Side-chain swaps in a minibinder against the sarcosine oxidase gamma subunit

The binder covers a surface of the sarcosine oxidase gamma subunit, from Gammaproteobacteria, that is made of several strands, the loops beside them and the edge of a helix. Aromatic and aliphatic side chains lie there among charged ones, and the 75-residue binder meets them mainly with three strands and a loop. Every structure and every statement about binding here comes from computational prediction, and none from measurement.

Target sequence: MTALHLSNRDDLRGYLLTGPGSADALSAAGLPLPQAQLSAAASAEALVARTGSDEYMAFIGAGAQQPAHEWCFPRADSVLALKGEGWIALMAQVCQYDFRRMQPGDWLMTSVAGVNCWLYHEINGALLIGFDSGYDHYMNELFHTLVNELGGHTLNEGDAR

Starting binder: DRRFSFRFAGTEVEARVRITTFQSRFGDRIEVEFAIKVGDKKYLVSFQFPSDVDIDDDFLFFLLLRFLYYIFLNN

Computed backbone of the complex, before any changes:
């Protein structure tokens, strides 16, 4: 049983790529290239989502190469990582999407706690929650509160205490 | 493909627009995001609206101009 855990992904640099040549720029940088719209592909150092016909969001780690593209824009995204037992119950309090339907590798863009977010289910079971860094304080405060309540609640459900 | 290209206060401006609808139980919300090049500077800015707002090219251009005025007034 894995306790509910929240952390920040401060290691990722975010970019928007748009316009002709975006896919080529991603490939030239050795980044994963999702084929379907509203889908994502990941590697050890990168997450790339296709958000339109010539539009991609890329979140890359320190070891990944930044794509070279005329229409490549840095993004100021904050990213939370949520994992452990109870994460679906937590998300049900702040988002109308039924996370029981979400599979590893799924990409979703939806409102979470009134904030427009992108969501990605990592293979290791973590849910990434990305949003404009202007909401960093609000989203962190809210999610820390919910994790503490549910984490304590989850421990008490065992009745061994 | 929604693009804008023009000169503003003697500077070349190019912008691309993404419009995203976020689902909500009580109605969808619309986000309009501009990827803007002002000369050699790049800006990424977004605006949110209720789903019943009509987003046409005139409205998009107005939003873009409002942002540009903000930039130039603060410089």
């Amino acid at each position: 049983m894995t306790a509910l855990h929240l952390s920040n992904r401060d290691d990722l640099r975010g970019y928007l790529l748009t316009g002709p040549g975006s896919a080529d720029a991603l490939s030239a940088a050795g980044l994963p290239l999702p084929q379907a719209q509203l889908s994502a592909a990941a590697s050890a150092e990168a997450l790339v989502a296709r958000t339109g016909s010539d539009e991609y969001m890329a979140f890359i780690g320190a070891g990944a190469q930044q794509p070279a593209h005329e229409w490549c824009f840095p993004r100021a995204d904050s990213v939370l990582a949520l994992k452990g037992e109870g994460w679906i119950a937590l998300m049900a309090q702040v988002c109308q999407y039924d996370f029981r339907r979400m599979q590893p590798g799924d990409w979703l863009m939806t409102s979470v706690a009134g904030v427009n977010c992108w969501l990605y289910h990592e293979i290791n079971g973590a849910l990434l929650i990305g949003f404009d860094s202007g909401y960093d304080h609000y989203m962190n405060e809210l999610f820390h509160t919910l994790v503490n309540e549910l984490g304590g609640h989850t421990l008490n459900e065992g009745d061994a205490r | 493909d929604r693009r804008f290209s023009f000169r503003f206060a003697g500077t070349e401006v190019e912008a691309r627009v993404r419009i995203t609808t976020f689902q909500s139980r009580f109605g969808d919300r619309i986000e309009v995001e501009f990827a803007i090049k002002v000369g050699d500077k790049k800006y990424l800015v977004s605006f949110q609206f209720p789903s019943d707002v009509d987003i046409d090219d005139d409205f998009l251009f107005f939003l873009l101009l409002r942002f540009l005025y903000y930039i130039f007034l603060n410089n």

Each variant is compared with the parent, meaning the best design up to that point, which at first is the starting binder. Every swap is made in the binder.

The first variant carries Arg25→Pro, in the loop, where the arginine's backbone hydrogen-bonds to target Gln96. The swap is predicted to be neutral and is not kept. Proline makes no lasting contact with the target, which suggests that the bond to Gln96 contributes little.

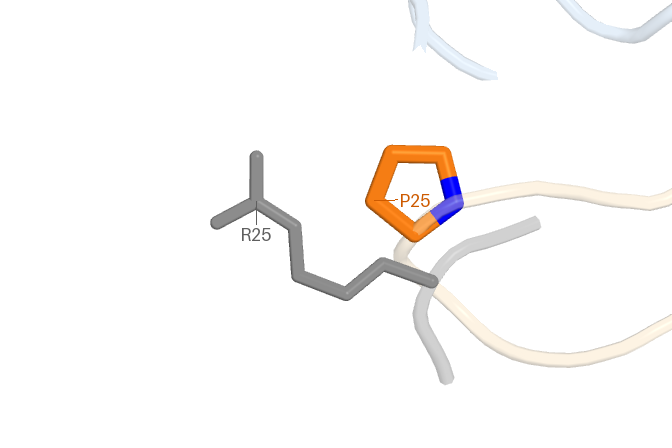
Arg25→Pro, with the old binder laid onto the new pose and no target residue near enough to draw; close-ups show the old side chain in gray, the new one in orange and target residues in blue. Throughout, dashed lines are the polar contacts of just the one model drawn; a bond that most other predictions lack is treated as absent in the text.

Glu31→Arg reverses the charge of a third-strand residue that only grazes target Asn116. This variant is expected to be a weaker binder. It has no reliable placement on the target, so its contacts cannot be read. One possibility is that more positive charge is unwelcome near target Arg75, which already has the binder's Arg18 close by.

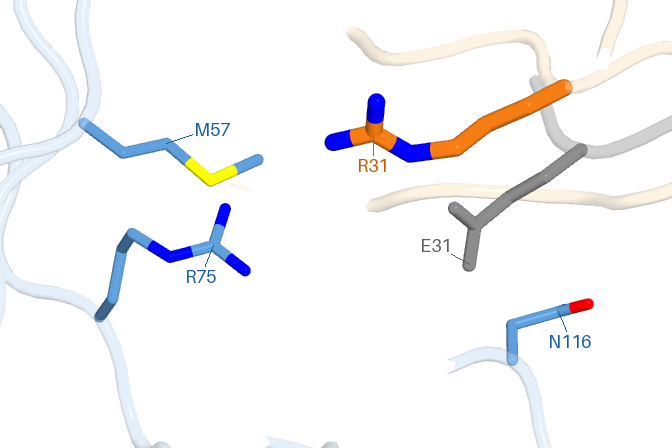
Glu31→Arg, with target Met57, Arg75 and Asn116.

On the fourth strand, Lys42 hydrogen-bonds to the backbone of target Glu70 and Cys72 and lies against Phe73. Lys42→Met is predicted to weaken binding, and the model no longer settles on how the two proteins fit together. Methionine resembles the greasy stem of lysine but has no amino group to donate to backbone carbonyls, so the polar tip is probably what matters.

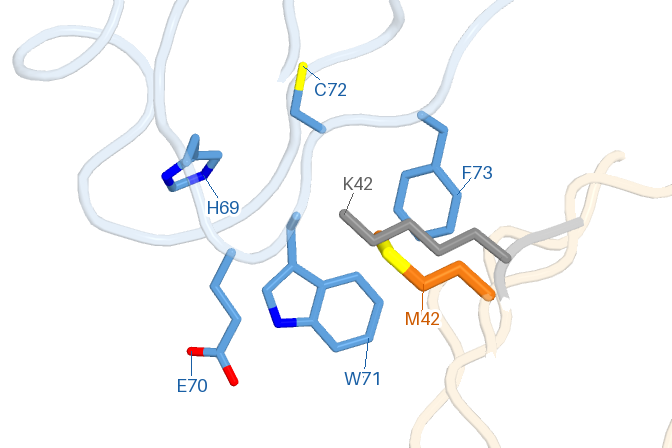
Lys42→Met, with the target stretch from His69 to Phe73.

Leu44→Lys puts a charge on the same strand, where leucine rests against target Leu16 and Arg75. The swap is predicted to destabilize the complex severely, and the binder's position becomes uncertain. A likely reason is the loss of a compact nonpolar contact, perhaps made worse by bringing a positive charge up to Arg75.

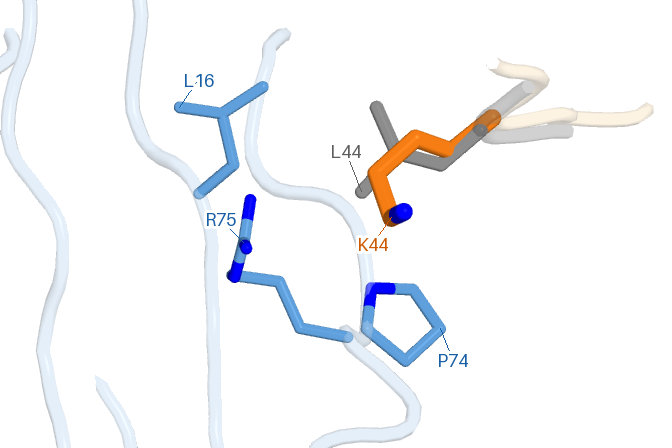
Leu44→Lys, with target Leu16, Pro74 and Arg75.

Ala15, on the second strand, brushes target Trp71. Ala15→His is predicted to be deleterious. Histidine touches Trp71 just as lightly, so the contacts offer no explanation. Side chains alternate faces along a strand, and with Glu14 and Arg16 facing the target, the larger ring may be crowding the binder's own interior.

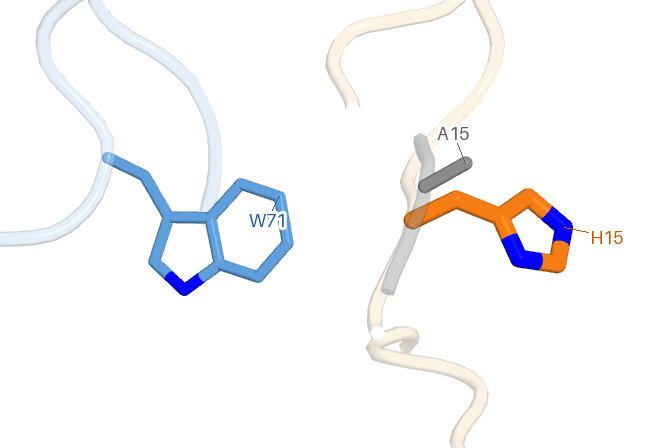
Ala15→His, with target Trp71.

Ile36→Phe enlarges a third-strand residue that makes only faint contact with target Phe73. The result is expected to be a weaker binder than the parent. Phenylalanine skims both Trp71 and Phe73 without settling against either. Position 36 probably also faces inward, where an aromatic ring could disturb the support for its target-facing neighbours, Ala35 and Lys37.

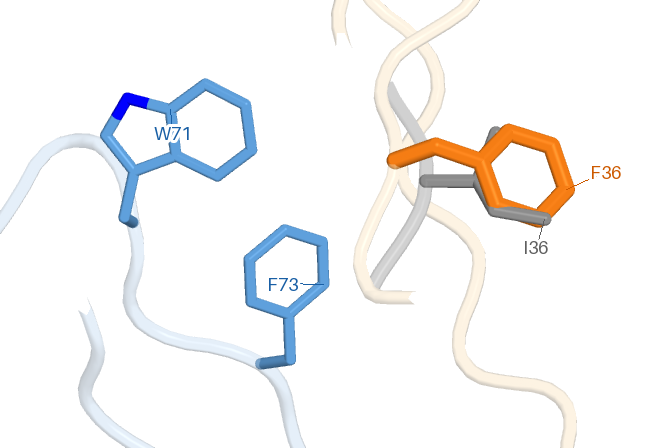
Ile36→Phe, with target Trp71 and Phe73.

In the loop, Ser24 lies at the fringe of target Gln96. Ser24→Thr is predicted to leave binding about the same and is not carried forward. Threonine grazes target Ser111 instead. Elsewhere, binder Glu31 gains a hydrogen bond to target Asn116, while binder Phe22 loses its close fit with target Met109 and Thr110. The gain and the losses may roughly cancel.

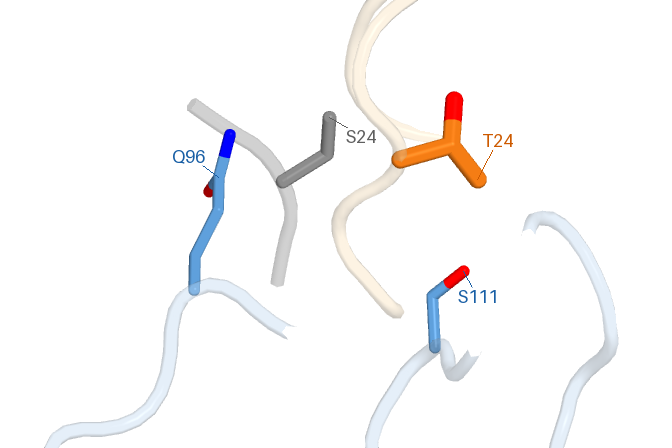
Ser24→Thr, with target Gln96 and Ser111.

Arg16→Glu reverses a charge on the second strand, where arginine lies across target Thr18 and Trp71. This swap is predicted to weaken binding greatly, and no dependable bound arrangement emerges. Arginine's long, flat-ended, positive side chain is a good general match for a tryptophan ring. Glutamate probably covers the ring poorly, and it adds negative charge to a region where binder Glu14 is already close to target Glu70.

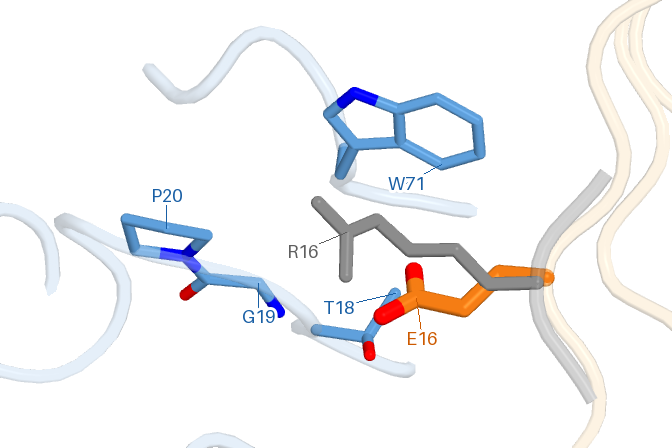
Arg16→Glu, with the variant laid onto the earlier design's pose beside target Thr18, Gly19, Pro20 and Trp71.

Ile36→Val trims a carbon from the isoleucine that brushes target Phe73. The change is predicted to be neutral, and the parent stands. Valine keeps the same slight contact. Both residues are branched, nonpolar and comfortable in strands, so valine can plausibly do the same structural job without the bulk of phenylalanine.

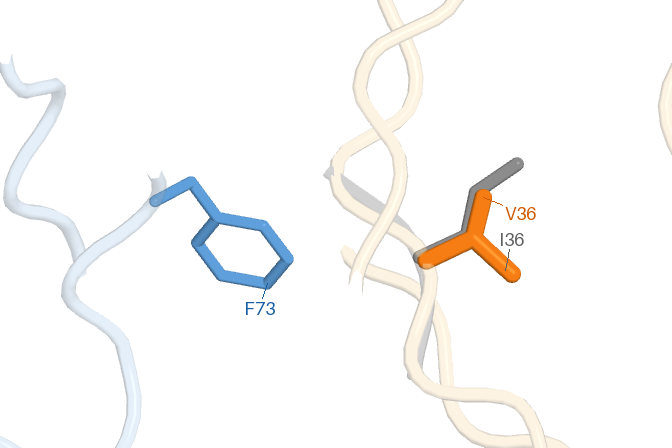
Ile36→Val, with target Phe73.

Leu44→Tyr places an aromatic ring where leucine meets target Leu16 and Arg75. The variant is expected to be a much weaker binder, and its docking cannot be trusted. Tyrosine is uncharged, so repulsion from Arg75 cannot be the whole story at this position. The space may be too tight for a long, rigid ring with a polar tip.

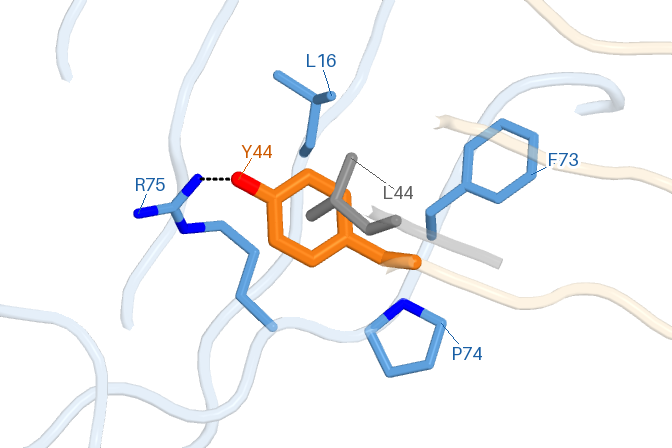
Leu44→Tyr, with target Leu16, Phe73, Pro74 and Arg75.

Leu44→Glu sets a negative charge at the same contact with target Leu16 and Arg75. It is predicted to be strongly deleterious, again leaving the binding mode unresolved. Glutamate could in principle pair with Arg75, but binder Glu33 already does so. With lysine, tyrosine and glutamate all faring badly, the simplest inference is that this spot needs a nonpolar side chain of about leucine's size and shape.

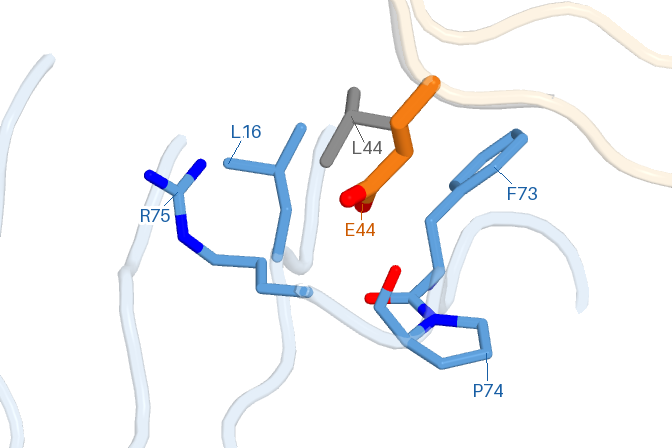
Leu44→Glu, with the variant laid onto the earlier design's pose beside target Leu16, Phe73, Pro74 and Arg75.

At the end of the second strand, Phe22 spreads its ring over target Met109, Thr110 and Asn116. Phe22→Ser is predicted to destabilize the complex. Serine forms a hydrogen bond to Asn116 but gives up the ring's broad contact. A small polar link apparently does not make up for leaving this patch uncovered.

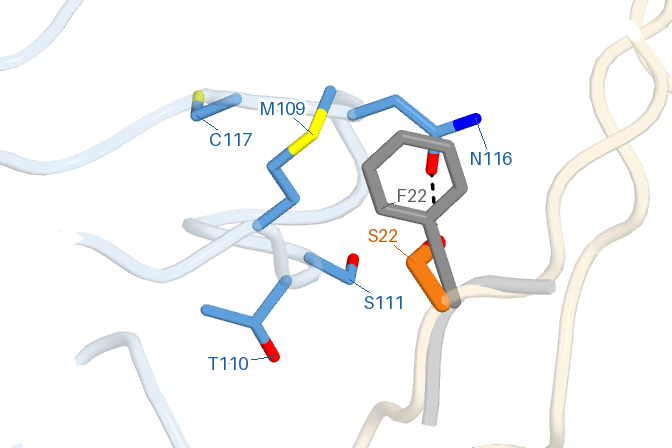
Phe22→Ser, with target Met109, Thr110, Ser111, Asn116 and Cys117.

Ile36→Leu keeps the size of the residue at the edge of target Phe73 and moves its branch point. No appreciable change in binding is predicted, so isoleucine stays. Leucine touches Phe73 just as faintly. The position seems to accept aliphatic side chains of moderate size about equally, with phenylalanine the only exception among those tried.

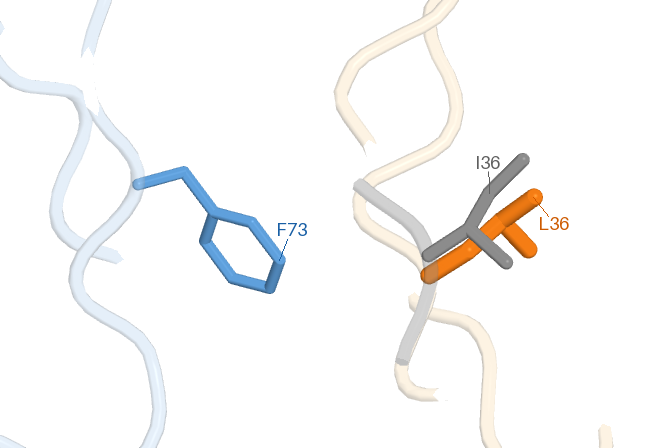
Ile36→Leu, with target Phe73.

Ser24→Gly removes the side chain from the loop residue that grazes target Gln96. The swap is predicted to strengthen binding greatly, and this variant becomes the parent. Glycine makes only glancing contact with target Gln96 and Ser111, too little to explain a gain of this size. It can, however, adopt backbone angles that are strained for both serine and threonine, so it may let the loop settle more comfortably along the target.

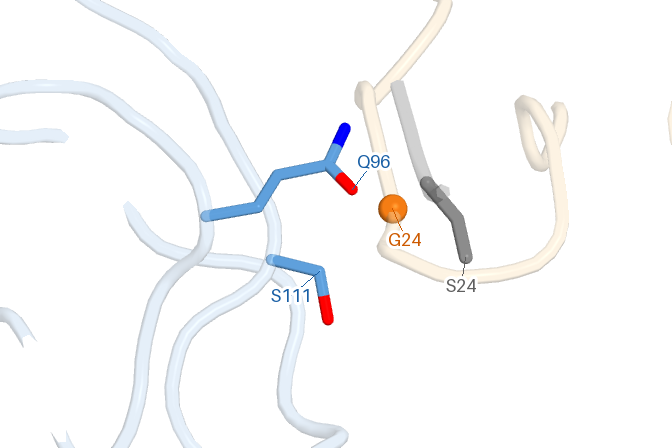
Ser24→Gly, with target Gln96 and Ser111.

With Gly24 in place, Phe22→Trp enlarges the ring that covers target Met109, Thr110 and Asn116. The variant is predicted to bind more weakly than the new parent and is set aside. Tryptophan keeps those contacts and reaches target Cys117 as well. However, binder Gln23 loses its backbone hydrogen bonds to target Thr110 and Ser111, and binder Arg16 comes away from target Gly19. The larger ring probably props the neighbouring backbone off the surface. Taken with the serine result, this suggests that phenylalanine is close to the size the patch prefers.

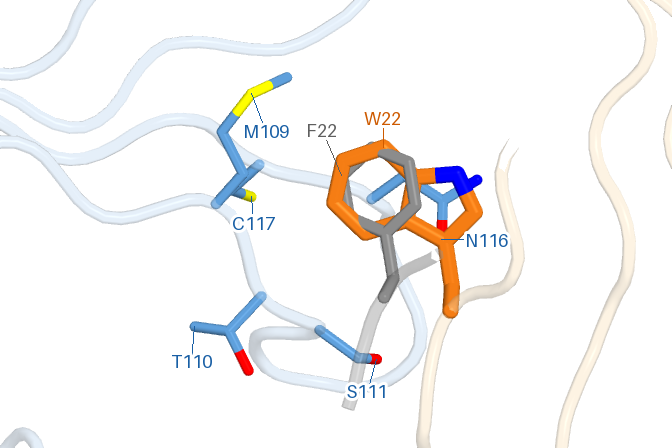
Phe22→Trp, with target Met109, Thr110, Ser111, Asn116 and Cys117.

Lys37, on the third strand, forms a salt bridge with target Glu70 and leans on Trp71. Lys37→Tyr is predicted to destabilize the complex markedly, and the model cannot place the binder with any assurance. Tyrosine might lie against a tryptophan, but it cannot replace the ion pair. Losing the positive charge may also leave binder Glu14 facing target Glu70 with less to offset their repulsion.

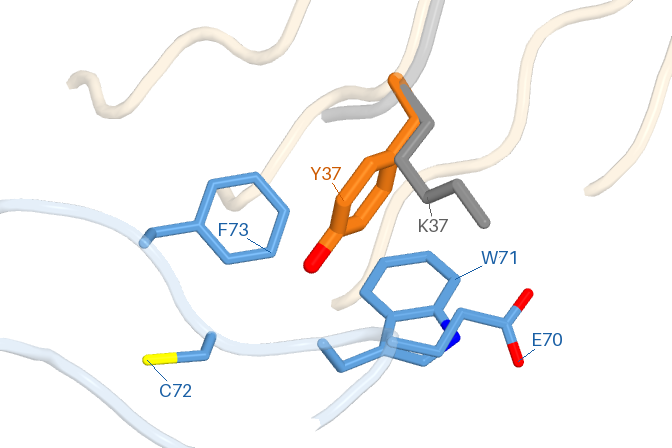
Lys37→Tyr, with the variant laid onto the earlier design's pose beside target Glu70, Trp71, Cys72 and Phe73.

Gln23→Pro alters the loop residue whose backbone hydrogen-bonds to target Thr110 and to the backbone of Ser111. It is predicted to be beneficial, and the variant, carrying both Pro23 and Gly24, becomes the parent. The hydrogen bonds persist, and proline also nestles against Thr110. Proline has no backbone NH, so these bonds must use its carbonyl. Its ring may hold that carbonyl in a suitable orientation while adding some nonpolar contact.

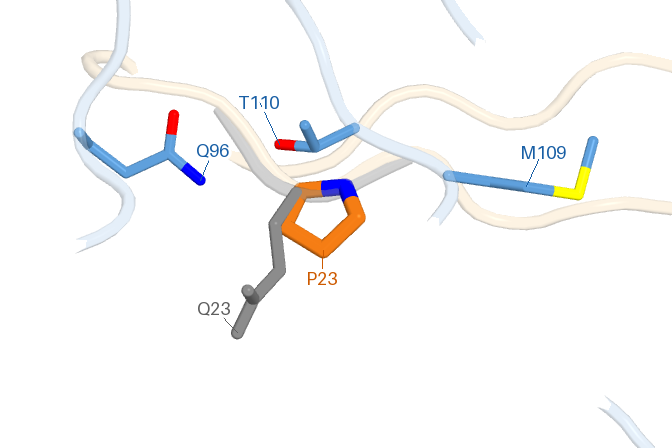
Gln23→Pro, with target Gln96, Met109 and Thr110.

Arg25→Pro returns in this altered loop, where the arginine now hydrogen-bonds to the backbone of target Ala92 and Cys95. The swap is again predicted to be neutral, and Arg25 is retained. Proline gives up those bonds and merely brushes target Gln96. The same outcome in both loops suggests that the arginine's bonds are worth little, or that proline's stiffness makes up for them.

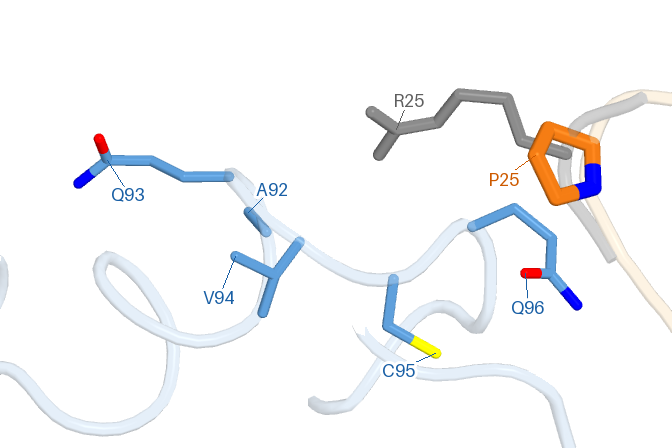
Arg25→Pro, with the target stretch from Ala92 to Gln96.

Ile36→Val is also repeated on this parent, whose isoleucine still only grazes target Phe73. The variant is expected to be neither a stronger nor a weaker binder and is not adopted. Valine makes the same marginal contact, so the tolerance at this position appears unaffected by the changes in the loop.

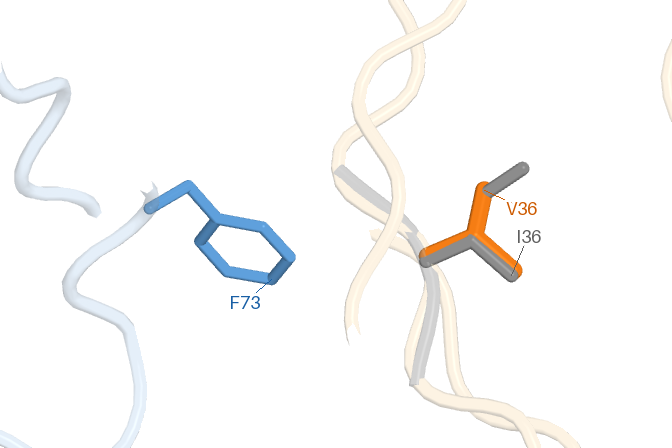
Ile36→Val, with target Phe73.

The best design overall is the starting binder with Ser24→Gly and Gln23→Pro. It is expected to be a much stronger binder than the start, and its interface is modelled with confidence.

Final binder: DRRFSFRFAGTEVEARVRITTFPGRFGDRIEVEFAIKVGDKKYLVSFQFPSDVDIDDDFLFFLLLRFLYYIFLNN

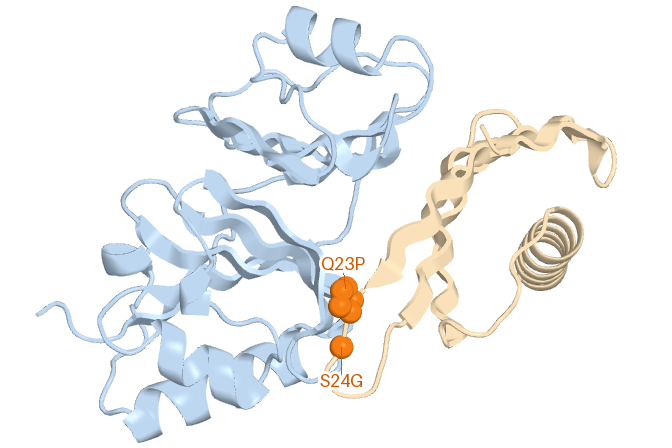
The whole final complex, with the target in pale blue, the binder in pale orange and the side chains that differ from the start as orange spheres.

Along the target stretch from Glu70 to Phe73, the predictions favor long, positively charged binder side chains: Arg16 lying over Trp71 and Thr18, Lys37 pairing with Glu70, and Lys42 donating hydrogen bonds to the backbone of Glu70 and Cys72. They favor leucine at binder position 44, against target Leu16, Phe73 and Arg75. Binder Glu33 pairs with Arg75, and binder Arg18 rests on target Leu16, Glu55 and Met57, but neither was varied, so their importance is untested.

At the patch formed by target Met109, Thr110, Asn116 and Cys117, the predictions favor phenylalanine at binder position 22, followed by proline at 23 and glycine at 24, with the backbone of 23 bonded to target Thr110 and Ser111. Binder position 25 accepts arginine or proline, and 36 accepts isoleucine, valine or leucine. The predictions argue against removing the positive charge at 16, 37 or 42, placing a charge or a tyrosine at 44, putting arginine at 31, shrinking or enlarging the side chain at 22, and introducing aromatic rings at 15 or 36.